A glutamate projects from a helix at the centre of this site, with a small alanine one turn away and a serine-bearing helix alongside. The target is a thiamine-binding protein domain-containing protein from Hyphomicrobiales, possibly a single domain of it, and the binder is a 113-residue nanobody.

Target sequence: MRVSADLCIVPMGVGPSVSPYVREIKGIIESSGLTATMHPNGTNIEGELSEICALAERCEARLAELGVQRTFFTLIFSTRRDKDQSMADKLAAVS

Starting nanobody: DVQLQASGGGSVQAGGSLRLSCVASQNIEDAFFLGWYRQVPGSQRERVALIYNGEPEYAGSVEGRFTISRDNAKNSIYLQMNNLKPEDSAVYYCRALLPLWYWGQGTQVTVSS

Predicted structure:
């Protein structure tokens, strides 16, 4: 199921600079090839929900590897099923 | 860097079976996401099957006919495709989150009536 999601991951208790952690998260997001727009309150991502969930779990695990002991973590998404569309129908519509 | 090598494509008559393989150049045991996608010319890649959080998920068009699996000892991901239909004809790609996202090269599957 494809969704538009807003992902916010905030490392906590890491001292005055969060930039190294943000850089790591950005690299994981960028490698996905998903349509992503970073903004001050998080990152808007479009993709399959399972891809976005896997991405979010990978990001959390990376912060843990870097010694982050606490995170504030939100994933907000909405779905739309008011018309039946297959992935093939959506792909054909944009060709 | 991580490489994914997909193979096992070919030509088969409708109702037939094929097994696709994808070999990773590094360990896949801790992968956060493993999957198979397919692409018909002129279209974007579409999800066929994936493994996330230990559970397989399938596109509705292939559920009950296709099975995704993994062999961590061989760093391999498989797609068993049964009861193939002409609409299953496509280039198939494997995908993984290891530790970044990667795509394999495609392998062609052609199903004739």

Numbering is sequential along each chain and follows no antibody scheme. All structures and binding effects are computed estimates that await experimental testing.

In the starting design, the central glutamate, target E51, meets binder F33, Y37, R95 and W101. Binder F32, Y52 and L97 lie further along that helix, around target A54, E57 and R58, while binder L100 and W101 cover target I28, S31 and S32 on the neighbouring helix.

## Mutant 1: F32M

Binding after F32M is predicted to be weaker. In CDR1, F32 rests against target E57, R58 and A61, whereas the methionine variant cannot be placed reliably. A flexible chain may cover this patch less well than a flat ring. The starting design remains the running best.

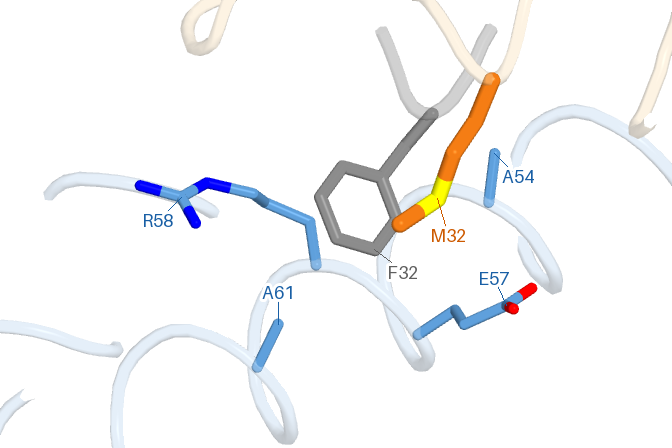
F32M near target A54, E57, R58 and A61, with the old side chain gray, the new one orange and target residues blue. Each close-up shows one of several predicted models, with close polar atoms joined by dashes; the description keeps to bonds found in a majority of the models.

## Mutant 2: F32Y, F33N, L97V

With F32Y, F33N and L97V on the binder, predicted affinity decreases relative to the running best. Binder F33 and L97 normally flank target A54, with binder F32 further along the helix. Smaller side chains at 33 and 97 may leave the alanine uncovered, but no dependable model of the complex emerges, and the three effects cannot be separated.

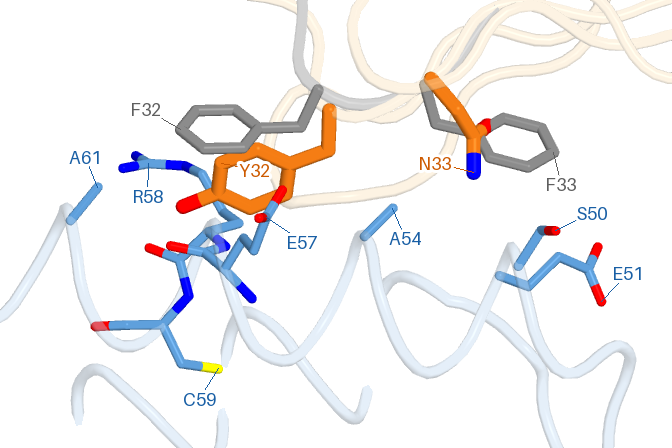
F33N and F32Y laid onto the earlier pose, with target S50, E51, A54, E57, R58 and A61.

## Mutant 3: F33D, L50V, W101D

In this binder, F33D, L50V and W101D together are predicted to reduce binding. Both original rings touch target E51, and binder L50 touches target S50. The new arrangement is uncertain, although trading two rings for carboxylates beside a glutamate plausibly costs packing and adds repulsion.

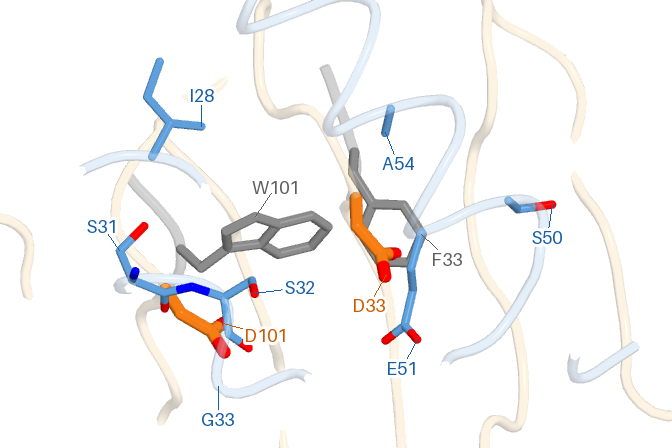
W101D and F33D laid onto the earlier pose, with target S31, S32, S50, E51 and A54.

## Mutant 4: F32L, L100T

Binding after F32L and L100T is expected to be weaker. The changes remove the ring over target A61 and shorten the CDR3 side chain that lies on target I28 and S31. Reduced nonpolar coverage at either spot could be responsible, but the mutant has no well-defined placement.

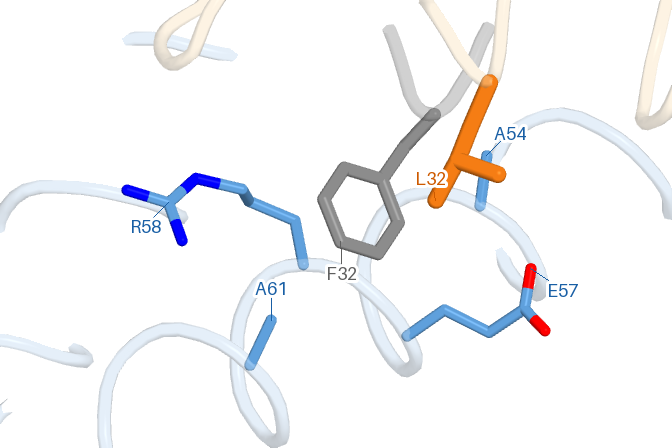
F32L beside target A54, E57, R58 and A61.

## Mutant 5: F32I, W101H

The variant carrying F32I and W101H has lower predicted affinity than the running best. Binder W101 spans target S31, S32 and E51, and its backbone hydrogen-bonds to S31. Histidine may be too small to bridge the two helices, although the ring at binder position 32 is also lost and the new contacts are unresolved.

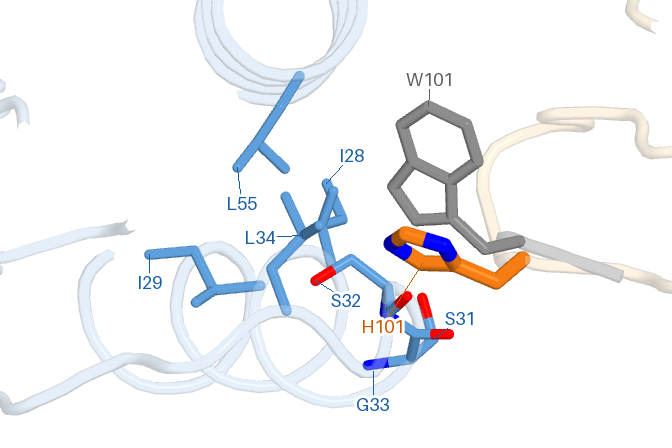
W101H laid onto the earlier pose, with target I28, S31, S32 and L55.

## Mutant 6: L100F

In this binder, L100F is computed to reduce binding. Leucine fits against target I28 and S31, while the phenylalanine variant finds no convincing orientation. Both side chains are hydrophobic, so the difference probably lies in size or shape.

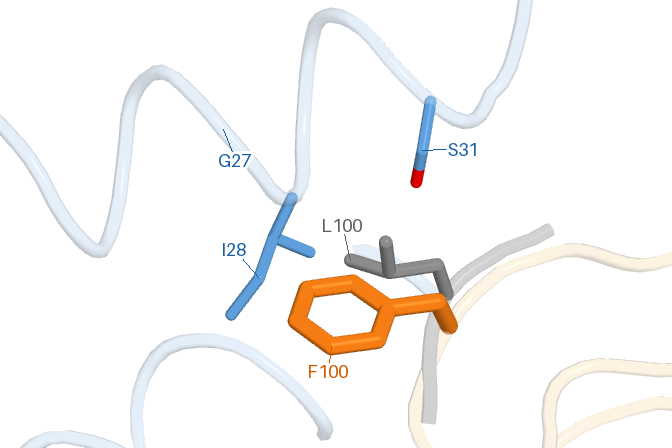
L100F beside target G27, I28 and S31.

## Mutant 7: F32W, Y52N, W101S

Binding after F32W, Y52N and W101S is predicted to be weaker. In CDR2, Y52 covers target C53, A54 and E57 and hydrogen-bonds to that glutamate. Shrinking it along with binder W101 probably removes more surface than a larger ring at binder position 32 can supply, though no trustworthy structure is available to check this.

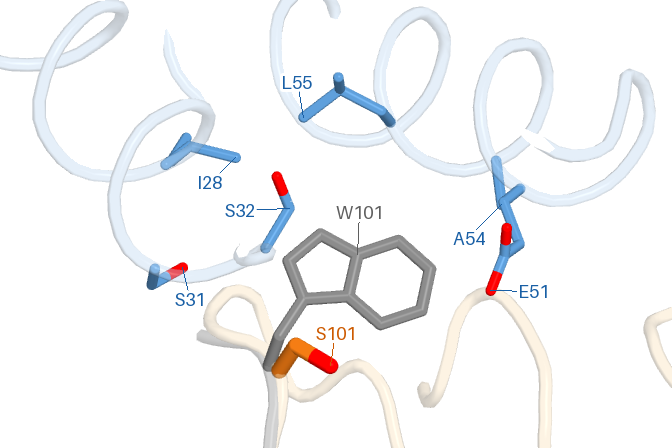
W101S laid onto the earlier pose, with target I28, S31, S32, E51 and L55.

## Mutant 8: L50I, W101Y

With L50I and W101Y on the binder, modelled affinity falls relative to the running best. Both changes are conservative, one altering the branching next to target S50 and the other narrowing the ring over target S31, S32 and E51. Even so, the complex becomes uncertain, which suggests that shape matters at one or both positions.

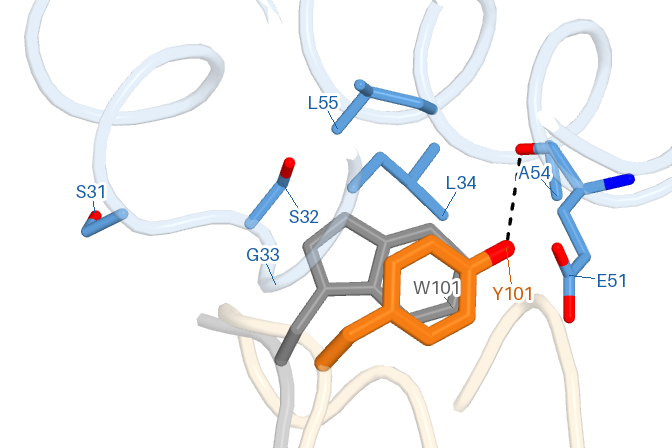
W101Y beside target S31, S32, E51, A54 and L55.

## Mutant 9: F32R, R95Y, L97I

In this binder, F32R, R95Y and L97I are expected to reduce binding. Binder R95 forms a salt bridge with target E51 and a hydrogen bond to the backbone of target S32, while binder F32 and L97 both touch target R58. Losing the bridge, adding positive charge near R58 or reshaping the leucine could each contribute, and the mutant cannot be positioned with confidence. The starting design is still the running best.

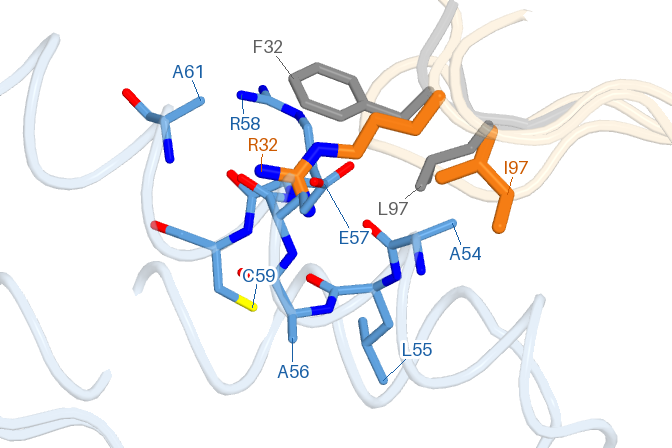
F32R and L97I laid onto the earlier pose, with target A54, E57, R58 and A61.

## Mutant 10: F32M, P99R

Binding after F32M and P99R is predicted to be much stronger, and this mutant becomes the running best. Binder M32 keeps target E57 and R58 but no longer reaches A61, and binder Y52 stops packing against target E57. In CDR3, R99 makes the same backbone hydrogen bond to target R58 as the proline it replaces.

Since F32M alone is unfavorable, the gain points to P99R, at least alongside methionine. The contacts do not explain it. One possibility is that removing the proline lets the loop settle more comfortably.

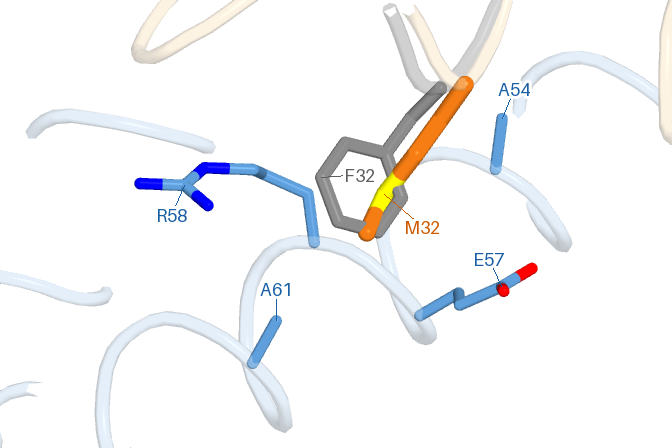
F32M beside target A54, E57, R58 and A61.

## Mutant 11: N53R, L98H

The variant carrying N53R and L98H has lower computed affinity than the running best. Binder N53 only grazes target E57, and arginine turns this into packing and a salt bridge. However, H98 loses the backbone hydrogen bond that L98 makes to target R58. Binder M32 also shifts from R58 to target A54, and binder R99 comes close to the like charge of R58. The disturbance around this target arginine seems to outweigh the new bridge.

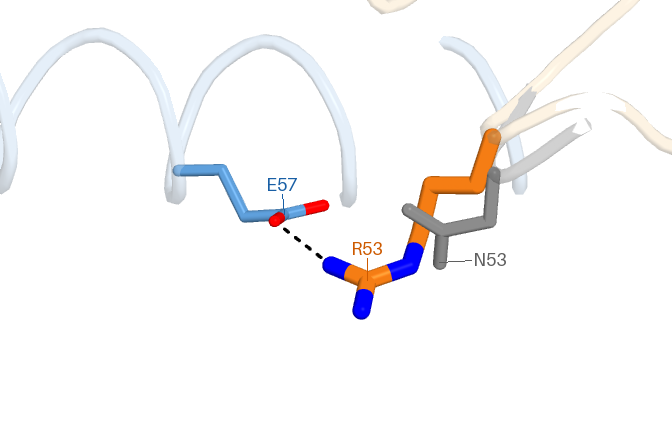
N53R beside target E57.

## Mutant 12: Y52L

In this binder, Y52L is predicted to reduce binding sharply. The tyrosine lies across target S50, C53 and A54 and hydrogen-bonds to target E57. Leucine offers neither a flat ring nor a hydroxyl, which may be why the mutant has no reliable binding geometry.

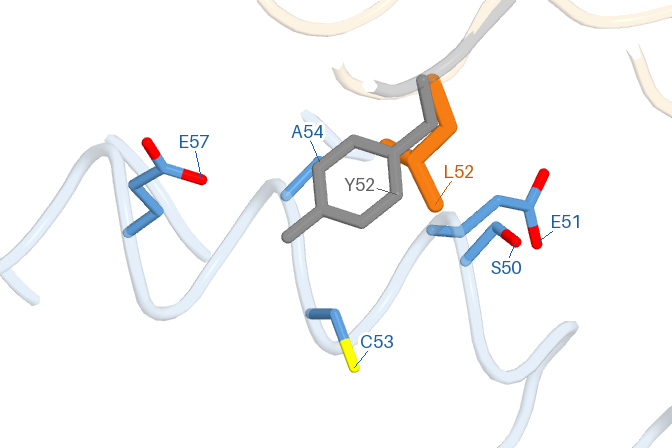
Y52L laid onto the earlier pose, with target S50, C53, A54 and E57.

## Mutant 13: L97Q

Binding after L97Q is expected to be much weaker. Binder L97 sits against target A54 and R58, and with glutamine the interface is no longer well defined. The alanine methyl group and the aliphatic stem of the arginine probably offer a polar amide little in return for the water it sheds.

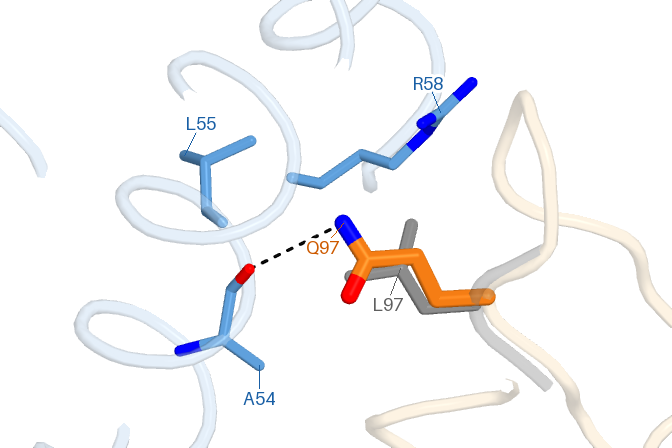
L97Q beside target A54, L55 and R58.

## Mutant 14: M32Y

With M32Y on the binder, predicted affinity increases greatly relative to the running best. Tyrosine retains target E57 and R58 and reaches A61, and binder Y52 regains its packing against target E57. As the first mutant also suggests, a ring appears to cover this stretch of helix better than methionine. The running best now carries Y32 and R99.

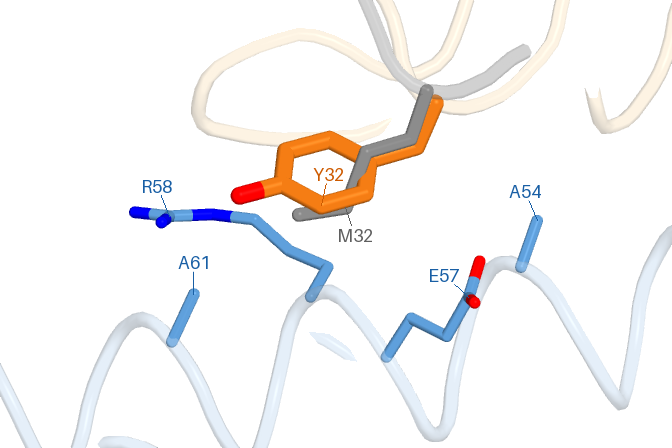
M32Y beside target A54, E57, R58 and A61.

## Mutant 15: Y52M

In this binder, Y52M is computed to reduce binding severely. The tyrosine contacts target S50, C53, A54 and E57, with a hydrogen bond to the last, whereas the methionine variant yields no credible complex. Together with Y52L, this implies that hydrophobic bulk is insufficient and that the ring, the hydroxyl or both are needed.

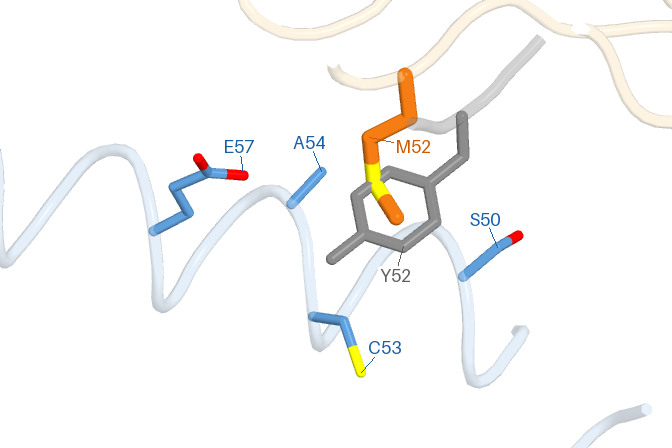
Y52M beside target S50, C53, A54 and E57.

## Mutant 16: L100F

Binding after L100F is predicted to be weaker in this background too. Here the contacts are resolved: phenylalanine keeps target I28 and S31 and adds G27, but binder R99 approaches the like-charged target R62. The larger ring may shift the loop unfavorably despite touching more of the target.

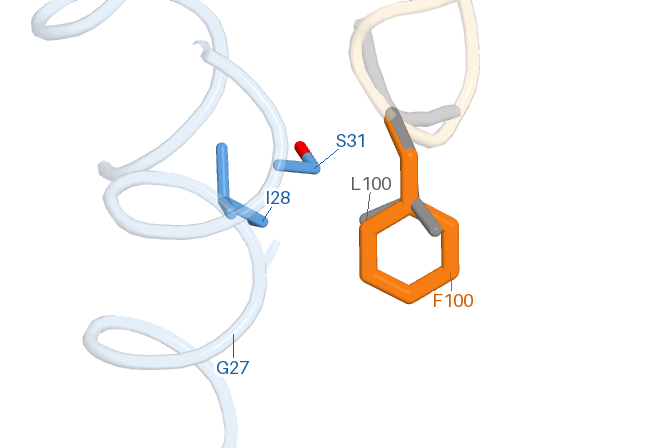
L100F beside target G27, I28 and S31.

## Mutant 17: L97I, L100W

The variant carrying L97I and L100W has far lower modelled affinity than the running best. Isoleucine moves the branch point of the side chain facing target A54 and R58, and tryptophan adds considerable bulk over target I28 and S31. Either could spoil the fit of CDR3, but the placement is too uncertain to say which.

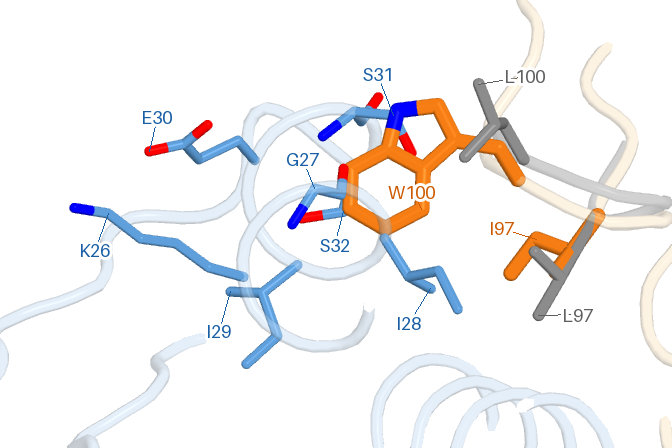
L100W and L97I laid onto the earlier pose, with target G27, I28, S31 and S32.

## Mutant 18: Y32M, F33M, R95N

In this binder, Y32M, F33M and R95N together are predicted to boost binding, and all three are carried forward. Binder M32 gives up target A61, and binder M33 keeps target E51 and A54 but leaves S50. Binder N95 makes no lasting contact, so the salt bridge to target E51 and the hydrogen bond to target S32 disappear.

Elsewhere, binder W101 trades target E51 for I28, and framework W103 gains a hydrogen bond to the backbone of target S31. Binder L50 and Y52 lose their packing against target S50 and E57, respectively. Slimmer side chains at 33 and 95 may let the nanobody settle toward the serine-bearing helix, but no single change can be credited.

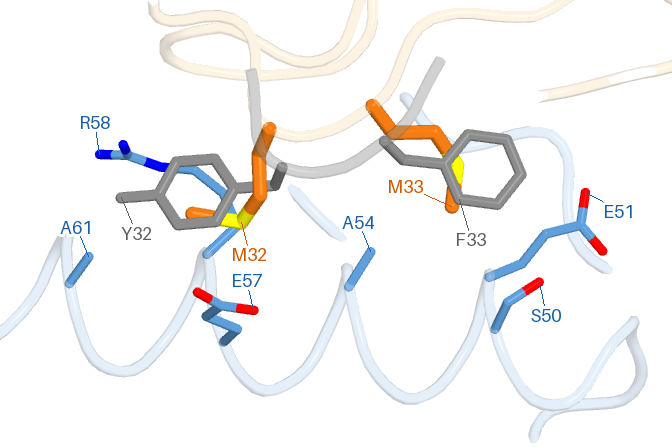
Y32M and F33M beside target S50, E51, A54, E57, R58 and A61.

## Resulting design and site preferences

Mutant 18 is the best design overall. It differs from the start by F32M, F33M, R95N and P99R, has a confidently modelled interface and is predicted to bind much more strongly.

Final sequence: DVQLQASGGGSVQAGGSLRLSCVASQNIEDAMMLGWYRQVPGSQRERVALIYNGEPEYAGSVEGRFTISRDNAKNSIYLQMNNLKPEDSAVYYCNALLRLWYWGQGTQVTVSS

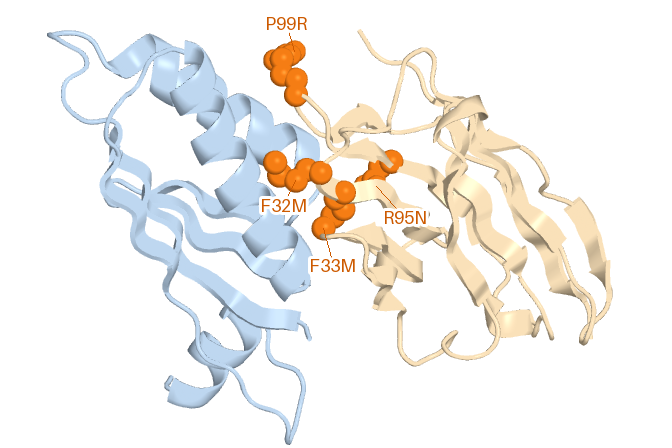
The whole final complex, with the target pale blue, the binder pale orange and side chains that differ from the start as orange spheres.

The predictions favor closely fitted packing around target A54, edged by hydrogen bonds. The clearest preferences are tyrosine at binder position 52, which also bonds to target E57, and leucine at 97, against target A54 and R58. On the neighbouring helix, they favor leucine at binder position 100 over a larger ring. Tryptophan at 101 appears well suited to target I28, S31, S32 and L55, although its replacements occur only alongside other changes.

At binder position 32, an aromatic ring reaching target A61 outperforms methionine in direct comparisons, yet methionine is accommodated together with binder M33 and N95. That combination also shows that the salt bridge to target E51 can be spared. Arginine is favored over proline at binder position 99, where the backbones of residues 98 and 99 hold target R58. Binder Y37, R47 and E57 supply polar contacts to target E51, E48 and S50, respectively, but their importance is untested.

The predictions argue against aliphatic replacements at binder position 52, a polar side chain at 97 and extra bulk at 100. More tentatively, they disfavor acidic groups facing target E51 and changes that bring binder R99 close to target R58 or R62, even when those changes add a contact elsewhere.